The target is an AbrB/MazE/SpoVT family DNA-binding domain-containing protein from a Candidatus Lokiarchaeota archaeon.

Target sequence: MKDIVFLSVDSSGVLGFSIKQNVLDTLQLKWKELIEIEIFKEYKGQASFVLLRKIRKFGSSFGVSIPKKLVKELNFKKDESLQVDLRKPS

Starting nanobody, numbered sequentially along the chain: EVQLVESGGGVVQPGGSLRLSCVASRIDFSKKDMAWYRQTPGNQRDWLATIFVPNILGYADSVKGRFTVSRDNAKNTVYLQMNSLRPEDTALYYCRDDTDGYWGQGTLVTVSS

Predicted structure:
Amino acid sequence: MKDIVFLSVDSSGVLGFSIKQNVLDTLQLKWKELIEIEIFKEYKGQASFVLLRKIRKFGSSFGVSIPKKLVKELNFKKDESLQVDLRKPS
Amino acid sequence: EVQLVESGGGVVQPGGSLRLSCVASRIDFSKKDMAWYRQTPGNQRDWLATIFVPNILGYADSVKGRFTVSRDNAKNTVYLQMNSLRPEDTALYYCRDDTDGYWGQGTLVTVSS
């Protein structure tokens, strides 16, 4: 499912984004399960890259964090928008 | 000294599968982001996949859905499962400690009918 997400910081200082409950219901995914996230941003010579992330509590909802290494390498910032494609892992 | 040793390369027909292994020594393996790259003659090494500490997976778009990276910290080993192989996957495959910048020697994969 293609979406535009906005990066935010949770209470533990981790950068990530919330996933809408209707997206989780459509993909048949719940917290503690893995979600596949294609991020449309250049990384290591690729126009996009795919992360496999565990769905966690994120603020008052569910979401995912971005690995700290990628936050530094790609200079991700709070309130930045990302184009993503959210999928159930195969 | 740090050593990364790849194995599992070989000759396989198109549509086939191979599993590559990389055994690390003299590094604090469980603390390292481990990656796979490949290289064809005359070209730069292309990133394929990384397993970030502790178990976060990232892939190049070109291999998503076909390749899977995994690790076994008890064996200091990172794996690359390659499915649905194509002739263009023919390359020398390298393991890398992406945290510290150490490279393996490579293992050759040839996809040919």
């Amino acid at each position: 499912m293609k979406d535009i997400v906005f990066l935010s910081v949770d209470s533990s200082g981790v950068l990530g984004f919330s996933i809408k409950q209707n997206v989780l219901d459509t993909l048949q995914l719940k917290w503690k399960e893995l979600i596949e996230i294609e991020i449309f941003k250049e990384y290591k010579g690729q126009a996009s890259f795919v992360l496999l992330r565990k769905i966690r509590k994120f603020g008052s909802s569910f979401g995912v964090s971005i690995p700290k290494k990628l936050v530094k390498e790609l200079n991700f910032k709070k309130d930045e928008s990302l184009q993503v494609d959210l999928r159930k892992p195969s | 000294e740090v050593q990364l040793v790849e194995s599992g390369g070989g000759v396989v027909q198109p549509g086939g599968s191979l599993r590559l292994s990389c055994v690390a020594s003299r590094i604090d393996f469980s603390k390292k982001d481990m990656a796979w790259y490949r290289q064809t003659p005359g070209n730069q090494r292309d990133w394929l996949a990384t397993i970030f500490v502790p178990n976060i997976l990232g892939y190049a778009d070109s291999v998503k859905g076909r390749f899977t990276v995994s690790r076994d910290n008890a064996k200091n080993t990172v794996y690359l499962q390659m499915n649905s192989l194509r002739p263009e996957d023919t390359a020398l495959y390298y393991c890398r400690d992406d945290t510290d910048g150490y490279w393996g020697q490579g293992t050759l994969v040839t996809v040919s009918s």

All structures and outcomes here are computed predictions, and none comes from a laboratory measurement.

## Trial 1

What does M34->F do in the binder's CDR1?

Result: It is predicted to weaken binding. M34 has no lasting contact with the target, and the variant cannot be placed reliably, so the contacts do not explain the loss. The starting sequence remains the parent.

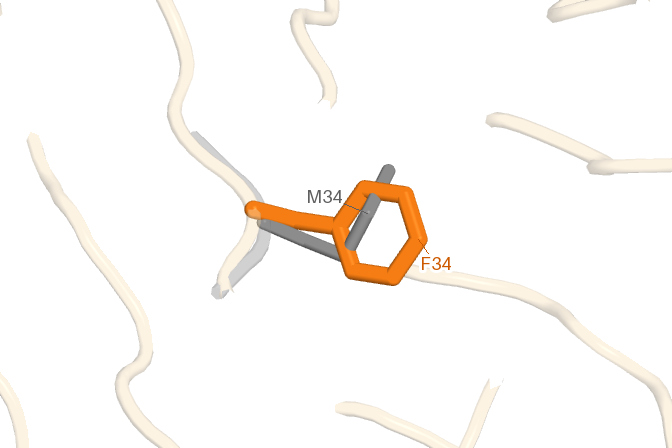
M34->F, with no target residue near enough to draw; close-ups show old side chains in gray, new ones in orange and target residues in blue. Each close-up shows one of several predicted models, with close polar atoms joined by dashes; a bond that most other predictions lack is treated as absent in the text.

## Trial 2

How do T50->I and L57->R fare together in CDR2?

Result: The variant is predicted to bind much more tightly and becomes the parent sequence. Unlike T50, binder I50 grazes target Y43 and F49. Binder L57 lay against target L52 and hydrogen-bonded to its backbone; R57 pairs with the backbone of V50, further along that strand. The pose shifts, bringing binder F52 against target F49. The new alignment may fit better, but neither mutation can be credited alone.

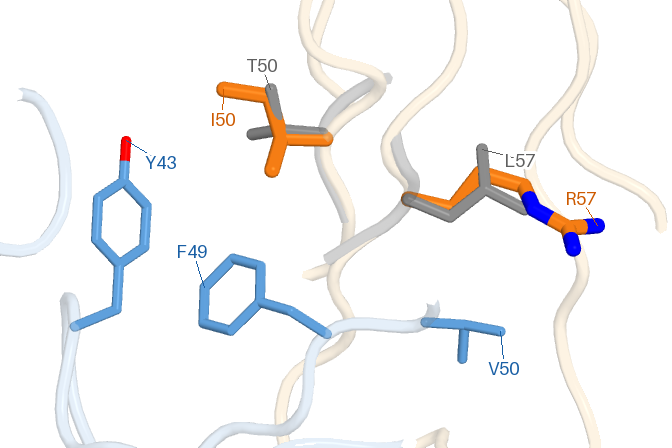
T50->I and L57->R with target Y43, F49 and V50.

## Trial 3

What follows from D33->N in CDR1 with G58->L in CDR2?

Result: The pair is predicted to impair binding severely and is dropped. Binder D33 forms a salt bridge with target K69, which neutral asparagine cannot keep. Binder G58 skims target S48 and F49, where leucine adds considerable bulk. With no dependable model of the complex, either change could be responsible.

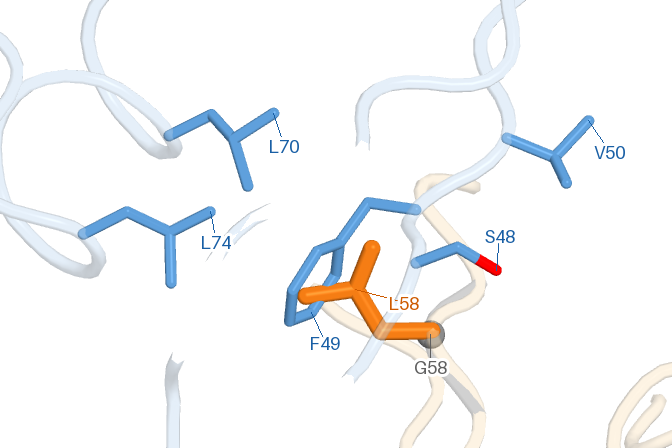
G58->L with target S48, F49, V50, L70 and L74.

## Trial 4

What happens with F52->R in CDR2?

Result: This mutation is predicted to be very damaging, so the parent stays. Binder F52 rests against target Y43, F49, K69, L70 and E73, and the arginine variant finds no convincing pose. The rings and aliphatic carbons of this patch probably favor a nonpolar partner over a charged one.

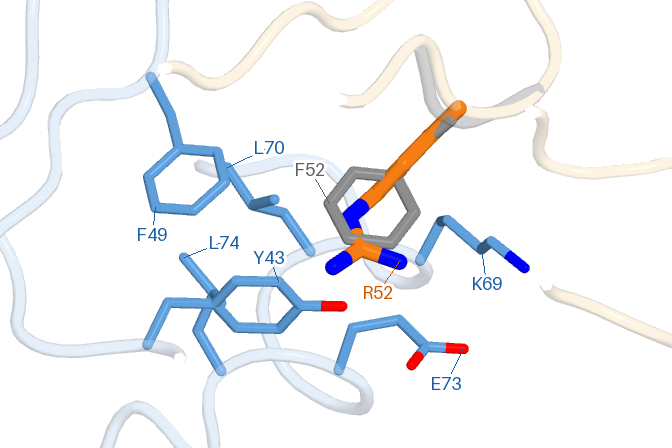
F52->R with target Y43, F49, K69, L70 and E73.

## Trial 5

How does D33->S in CDR1 combine with Y59->W in CDR2?

Result: The variant comes out behind in the prediction and is set aside. Binder S33 only brushes target K69, so the salt bridge is gone, and binder F52 also loses touch with K69. Binder W59 keeps the tyrosine's backbone hydrogen bond to target S48 and adds contact with V50. Weaker engagement of K69 is a plausible cause, though not an isolated one.

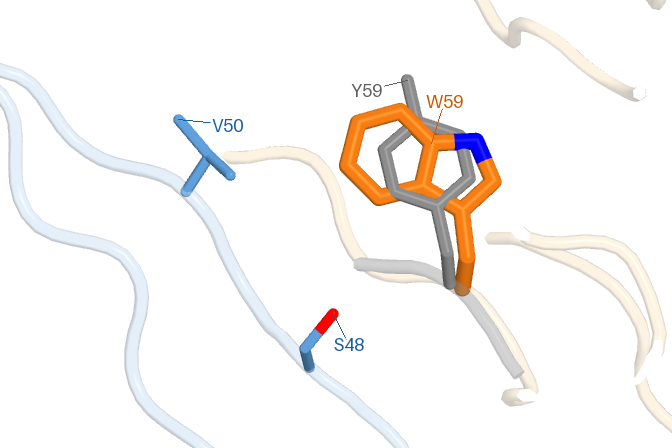
Y59->W with target S48 and V50.

## Trial 6

What is the effect of I50->E, I56->E and R57->K in CDR2?

Result: Binding is predicted to weaken sharply, and the parent is unchanged. Binder I50 lies near target Y43 and F49, I56 sits against L51, P67 and L70, and R57 bonds to the V50 backbone. The variant's pose is unresolved. Placing glutamates against nonpolar surface seems costlier than exchanging one positive residue for another.

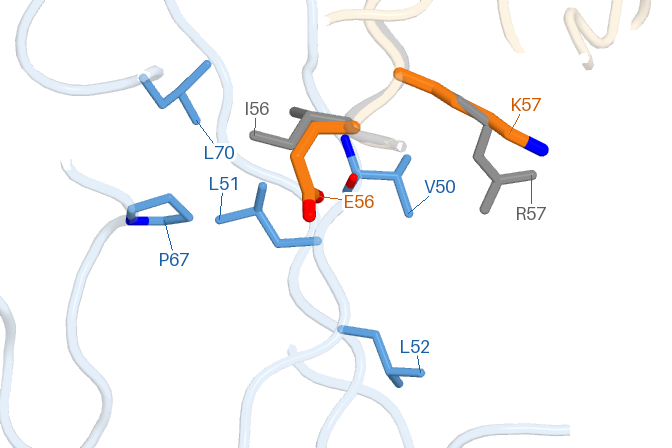
I56->E and R57->K with target V50, L51, L52, P67 and L70.

## Trial 7

Where do D33->L in CDR1 and Y59->I in CDR2 lead?

Result: The variant is predicted to bind far more weakly and is discarded, with no trustworthy pose. Leucine cannot replace binder D33 in the salt bridge to target K69. Binder Y59 bonds to target S48 through its backbone, which isoleucine could also do in principle, so that mutation's share is unclear.

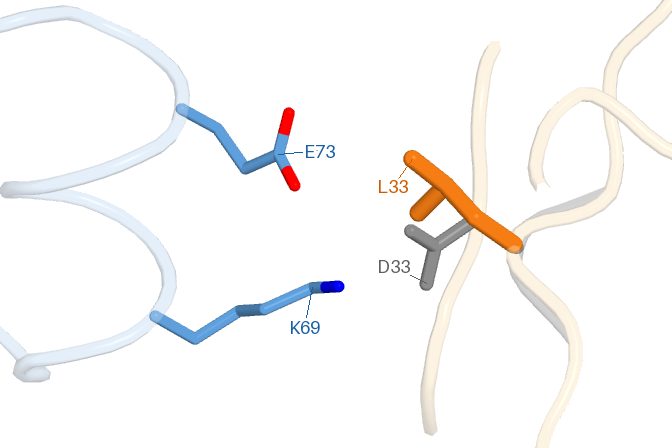
D33->L with target K69 and E73.

## Trial 8

What if D33->L is paired with I56->M in CDR2?

Result: This pair also falls far behind in the prediction and is not kept. The charge facing target K69 is again removed, while flexible methionine replaces the branched binder I56 beside target L51, P67 and L70. The pose is uncertain. Both variants carrying L33 fare badly, which casts suspicion on it without clearing its partners.

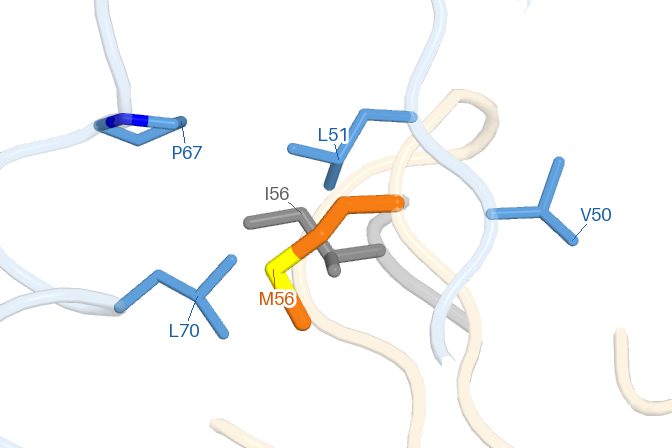
I56->M with target V50, L51, P67 and L70.

## Trial 9

How does CDR2 respond to F52->D, G58->L and Y59->H?

Result: The combination is predicted to be highly damaging, leaving the parent in place. Aspartate removes the binder F52 ring from the patch around target F49 and L70. Binder positions 58 and 59, both next to target S48, change too. No reliable pose emerges, though trial 4 suggests that losing F52 could be enough.

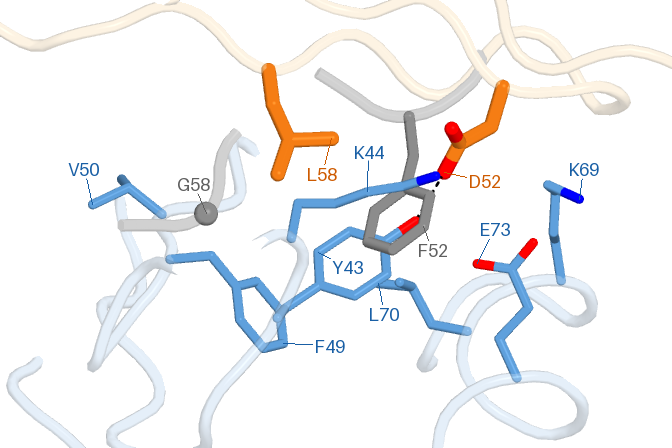
F52->D and G58->L with target Y43, F49, V50, K69, L70 and E73.

## Trial 10

What does V53->E do in CDR2?

Result: It is predicted to improve binding and enters the parent sequence. Binder V53 grazed target K69, whereas E53 has no persistent contact. Binder N55 now touches target L52 and hydrogen-bonds to its backbone, while binder F52 leaves target Y43 and binder I56 leaves target L51. The benefit may be indirect, through better strand pairing.

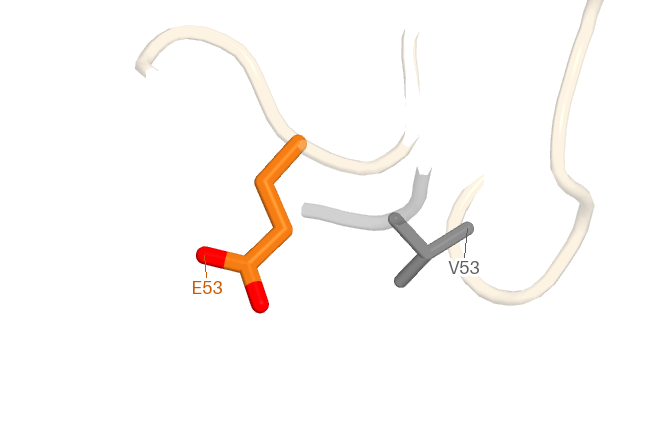
V53->E, with no target residue near enough to draw.

## Trial 11

What comes of I50->G, F52->D and R57->Q in CDR2?

Result: They are predicted to impair binding greatly and are dropped. Binder I50 and F52 supplied nonpolar surface near target F49, and F52 also met K69, L70 and E73. Glycine and aspartate probably cannot replace that, although glutamine could in principle keep binder R57's backbone bond to target V50. The pose is too uncertain to divide the blame.

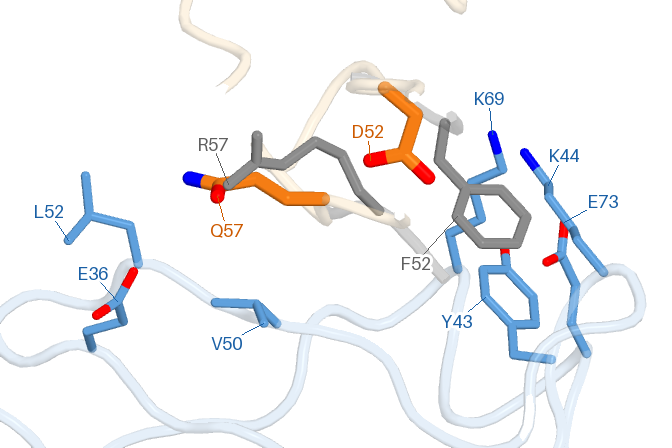
F52->D and R57->Q with target Y43, K44, V50, L52, K69 and E73.

## Trial 12

How does D33->G fare by itself in CDR1?

Result: The variant is predicted to bind more weakly, so D33 stays. Binder G33 loses both the salt bridge to target K69 and the potentially repulsive approach to target E73. The attraction apparently outweighs the repulsion, consistent with the other replacements here, though glycine may also loosen the loop.

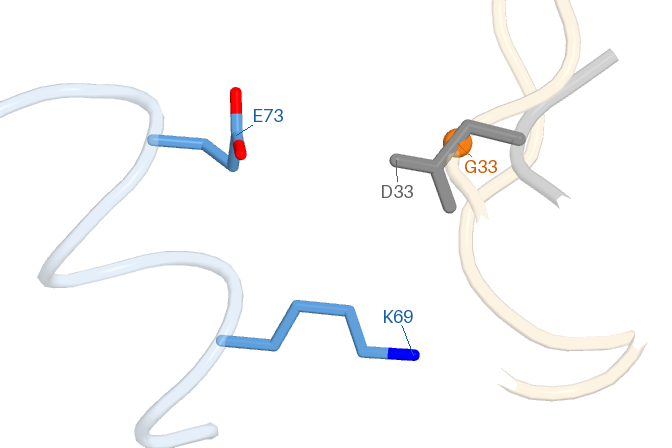
D33->G with target K69 and E73.

## Trial 13

What happens with D28->T and F29->S in CDR1, plus G58->V in CDR2?

Result: The set is predicted to be advantageous and becomes the parent sequence. Binder positions 28 and 29 have no stable target contact before or after. V58, however, settles against target Y43 and F49, where glycine only skimmed S48 and F49.

As the pose shifts, binder W47 gains a hydrogen bond with target Q46 involving the backbone, and binder D33 nestles against target K69. Binder Y37 loses its hydrogen bond to target K44, and binder F52 leaves target F49. Valine's nonpolar contact is the likeliest benefit, but it is not tested alone.

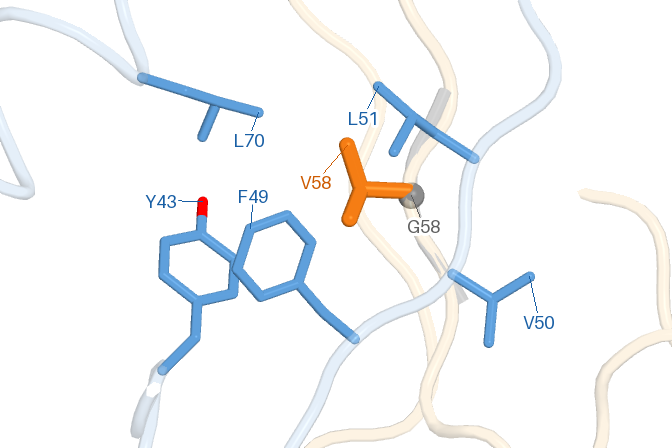
G58->V with target Y43, F49, V50, L51 and L70.

## Trial 14

What is the effect of V58->G in CDR2 with D100->T in CDR3?

Result: The pair is predicted to weaken binding and is not adopted. Neither residue at binder position 100 holds a target contact. G58 gives up valine's fit against target Y43 and F49, and the earlier contacts of binder Y37, W47 and F52 return, suggesting that position 58 steers the pose.

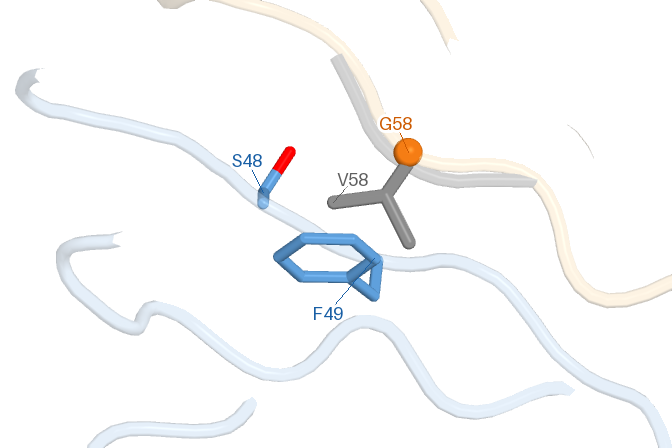
V58->G with target S48 and F49.

## Trial 15

How do V58->F and Y59->I fare in CDR2?

Result: They come out far behind in the prediction, and the parent stands. Binder V58 fits against target Y43 and F49, and binder Y59 now pairs with the target V50 backbone. The variant cannot be positioned with confidence. Phenylalanine may be too large, as leucine may be in trials 3 and 9, but I59 also appears in the large predicted loss of trial 7.

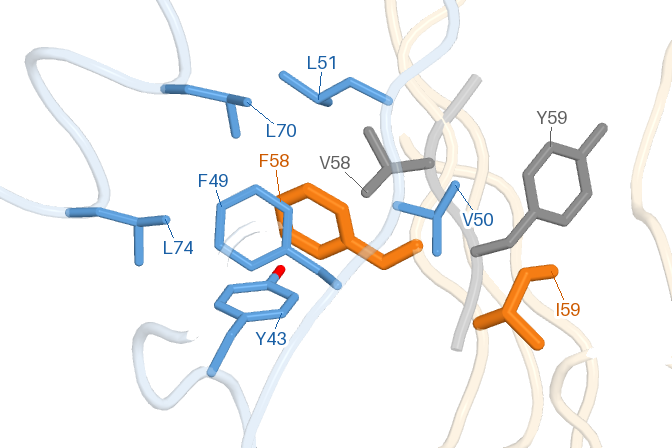
V58->F and Y59->I with target Y43, F49, V50, L51, L70 and L74.

## Trial 16

What does F52->H do in CDR2?

Result: It is predicted to weaken binding greatly, so F52 is retained. Binder F52 lies against target K69 and L70. In a different pose, H52 hydrogen-bonds to target Y43 and K69 and touches K44, but leaves L70. Together with the arginine and aspartate variants, this suggests that the site needs nonpolar surface, which a polar ring does not supply.

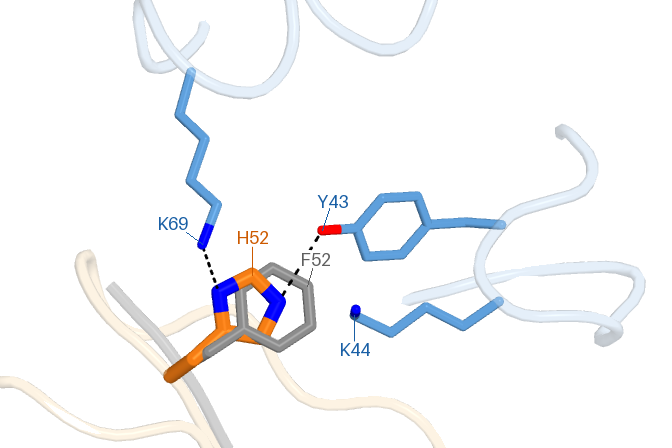
F52->H with target Y43, K44 and K69.

## Trial 17

What follows from T28->D in CDR1 with V58->G in CDR2?

Result: The variant is predicted to bind more weakly and is dropped. Binder position 28 stays out of contact, while G58 again loses the fit against target Y43 and F49, with the same rearrangement as in trial 14. Similar results with different companion mutations strengthen the case for V58.

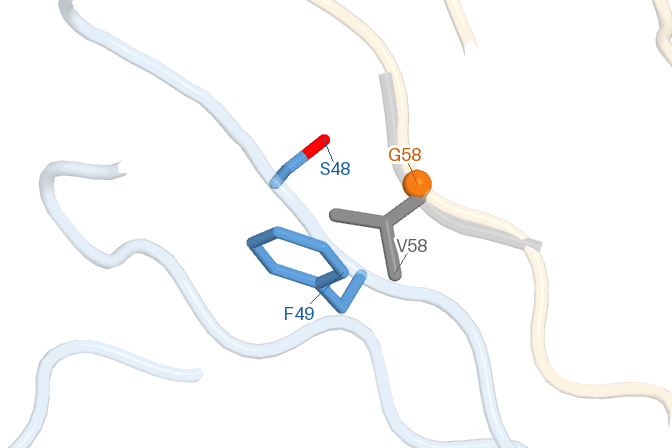
V58->G with target S48 and F49.

## What the predictions favor

The best design is the parent from trial 13, carrying D28->T, F29->S, T50->I, V53->E, L57->R and G58->V. It is predicted to bind much more tightly than the start, with a confidently modelled interface.

Final sequence: EVQLVESGGGVVQPGGSLRLSCVASRITSSKKDMAWYRQTPGNQRDWLAIIFEPNIRVYADSVKGRFTVSRDNAKNTVYLQMNSLRPEDTALYYCRDDTDGYWGQGTLVTVSS

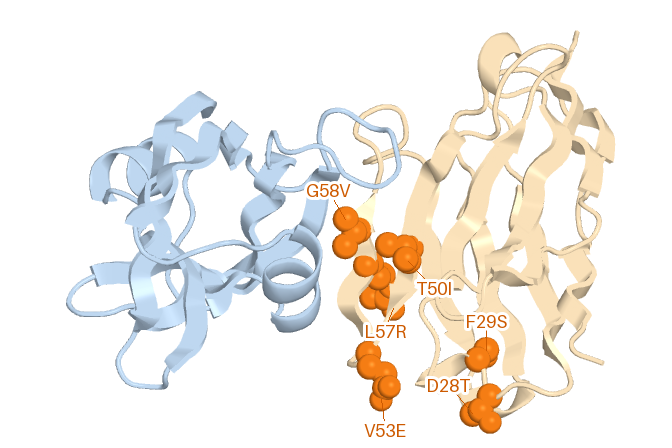
The final complex, with the target pale blue, the binder pale orange and side chains that differ from the start as orange spheres.

The predictions favor a CDR2 that pairs with the target backbone at V50 and offers nonpolar side chains nearby: phenylalanine at binder position 52 against target K69 and L70, compact valine at 58 against Y43 and F49, and isoleucines at 50 and 56 against K44 and P67. They also favor aspartate at binder position 33 for target K69, and glutamate over valine at binder position 53.

Other contacts support the model but are untested by mutation. Binder W47 covers target Y43, K44, Q46 and F49, while binder D61, K64 and D98 form salt bridges with target R87, E36 and K44, respectively.

The clearest changes to avoid are polar or charged residues at binder position 52, loss of the acid at 33, and phenylalanine at 34. Glycine at 58 is also disfavored. Larger residues at 58, isoleucine at 59 and acids at 50 or 56 look risky, although each appears only alongside other mutations.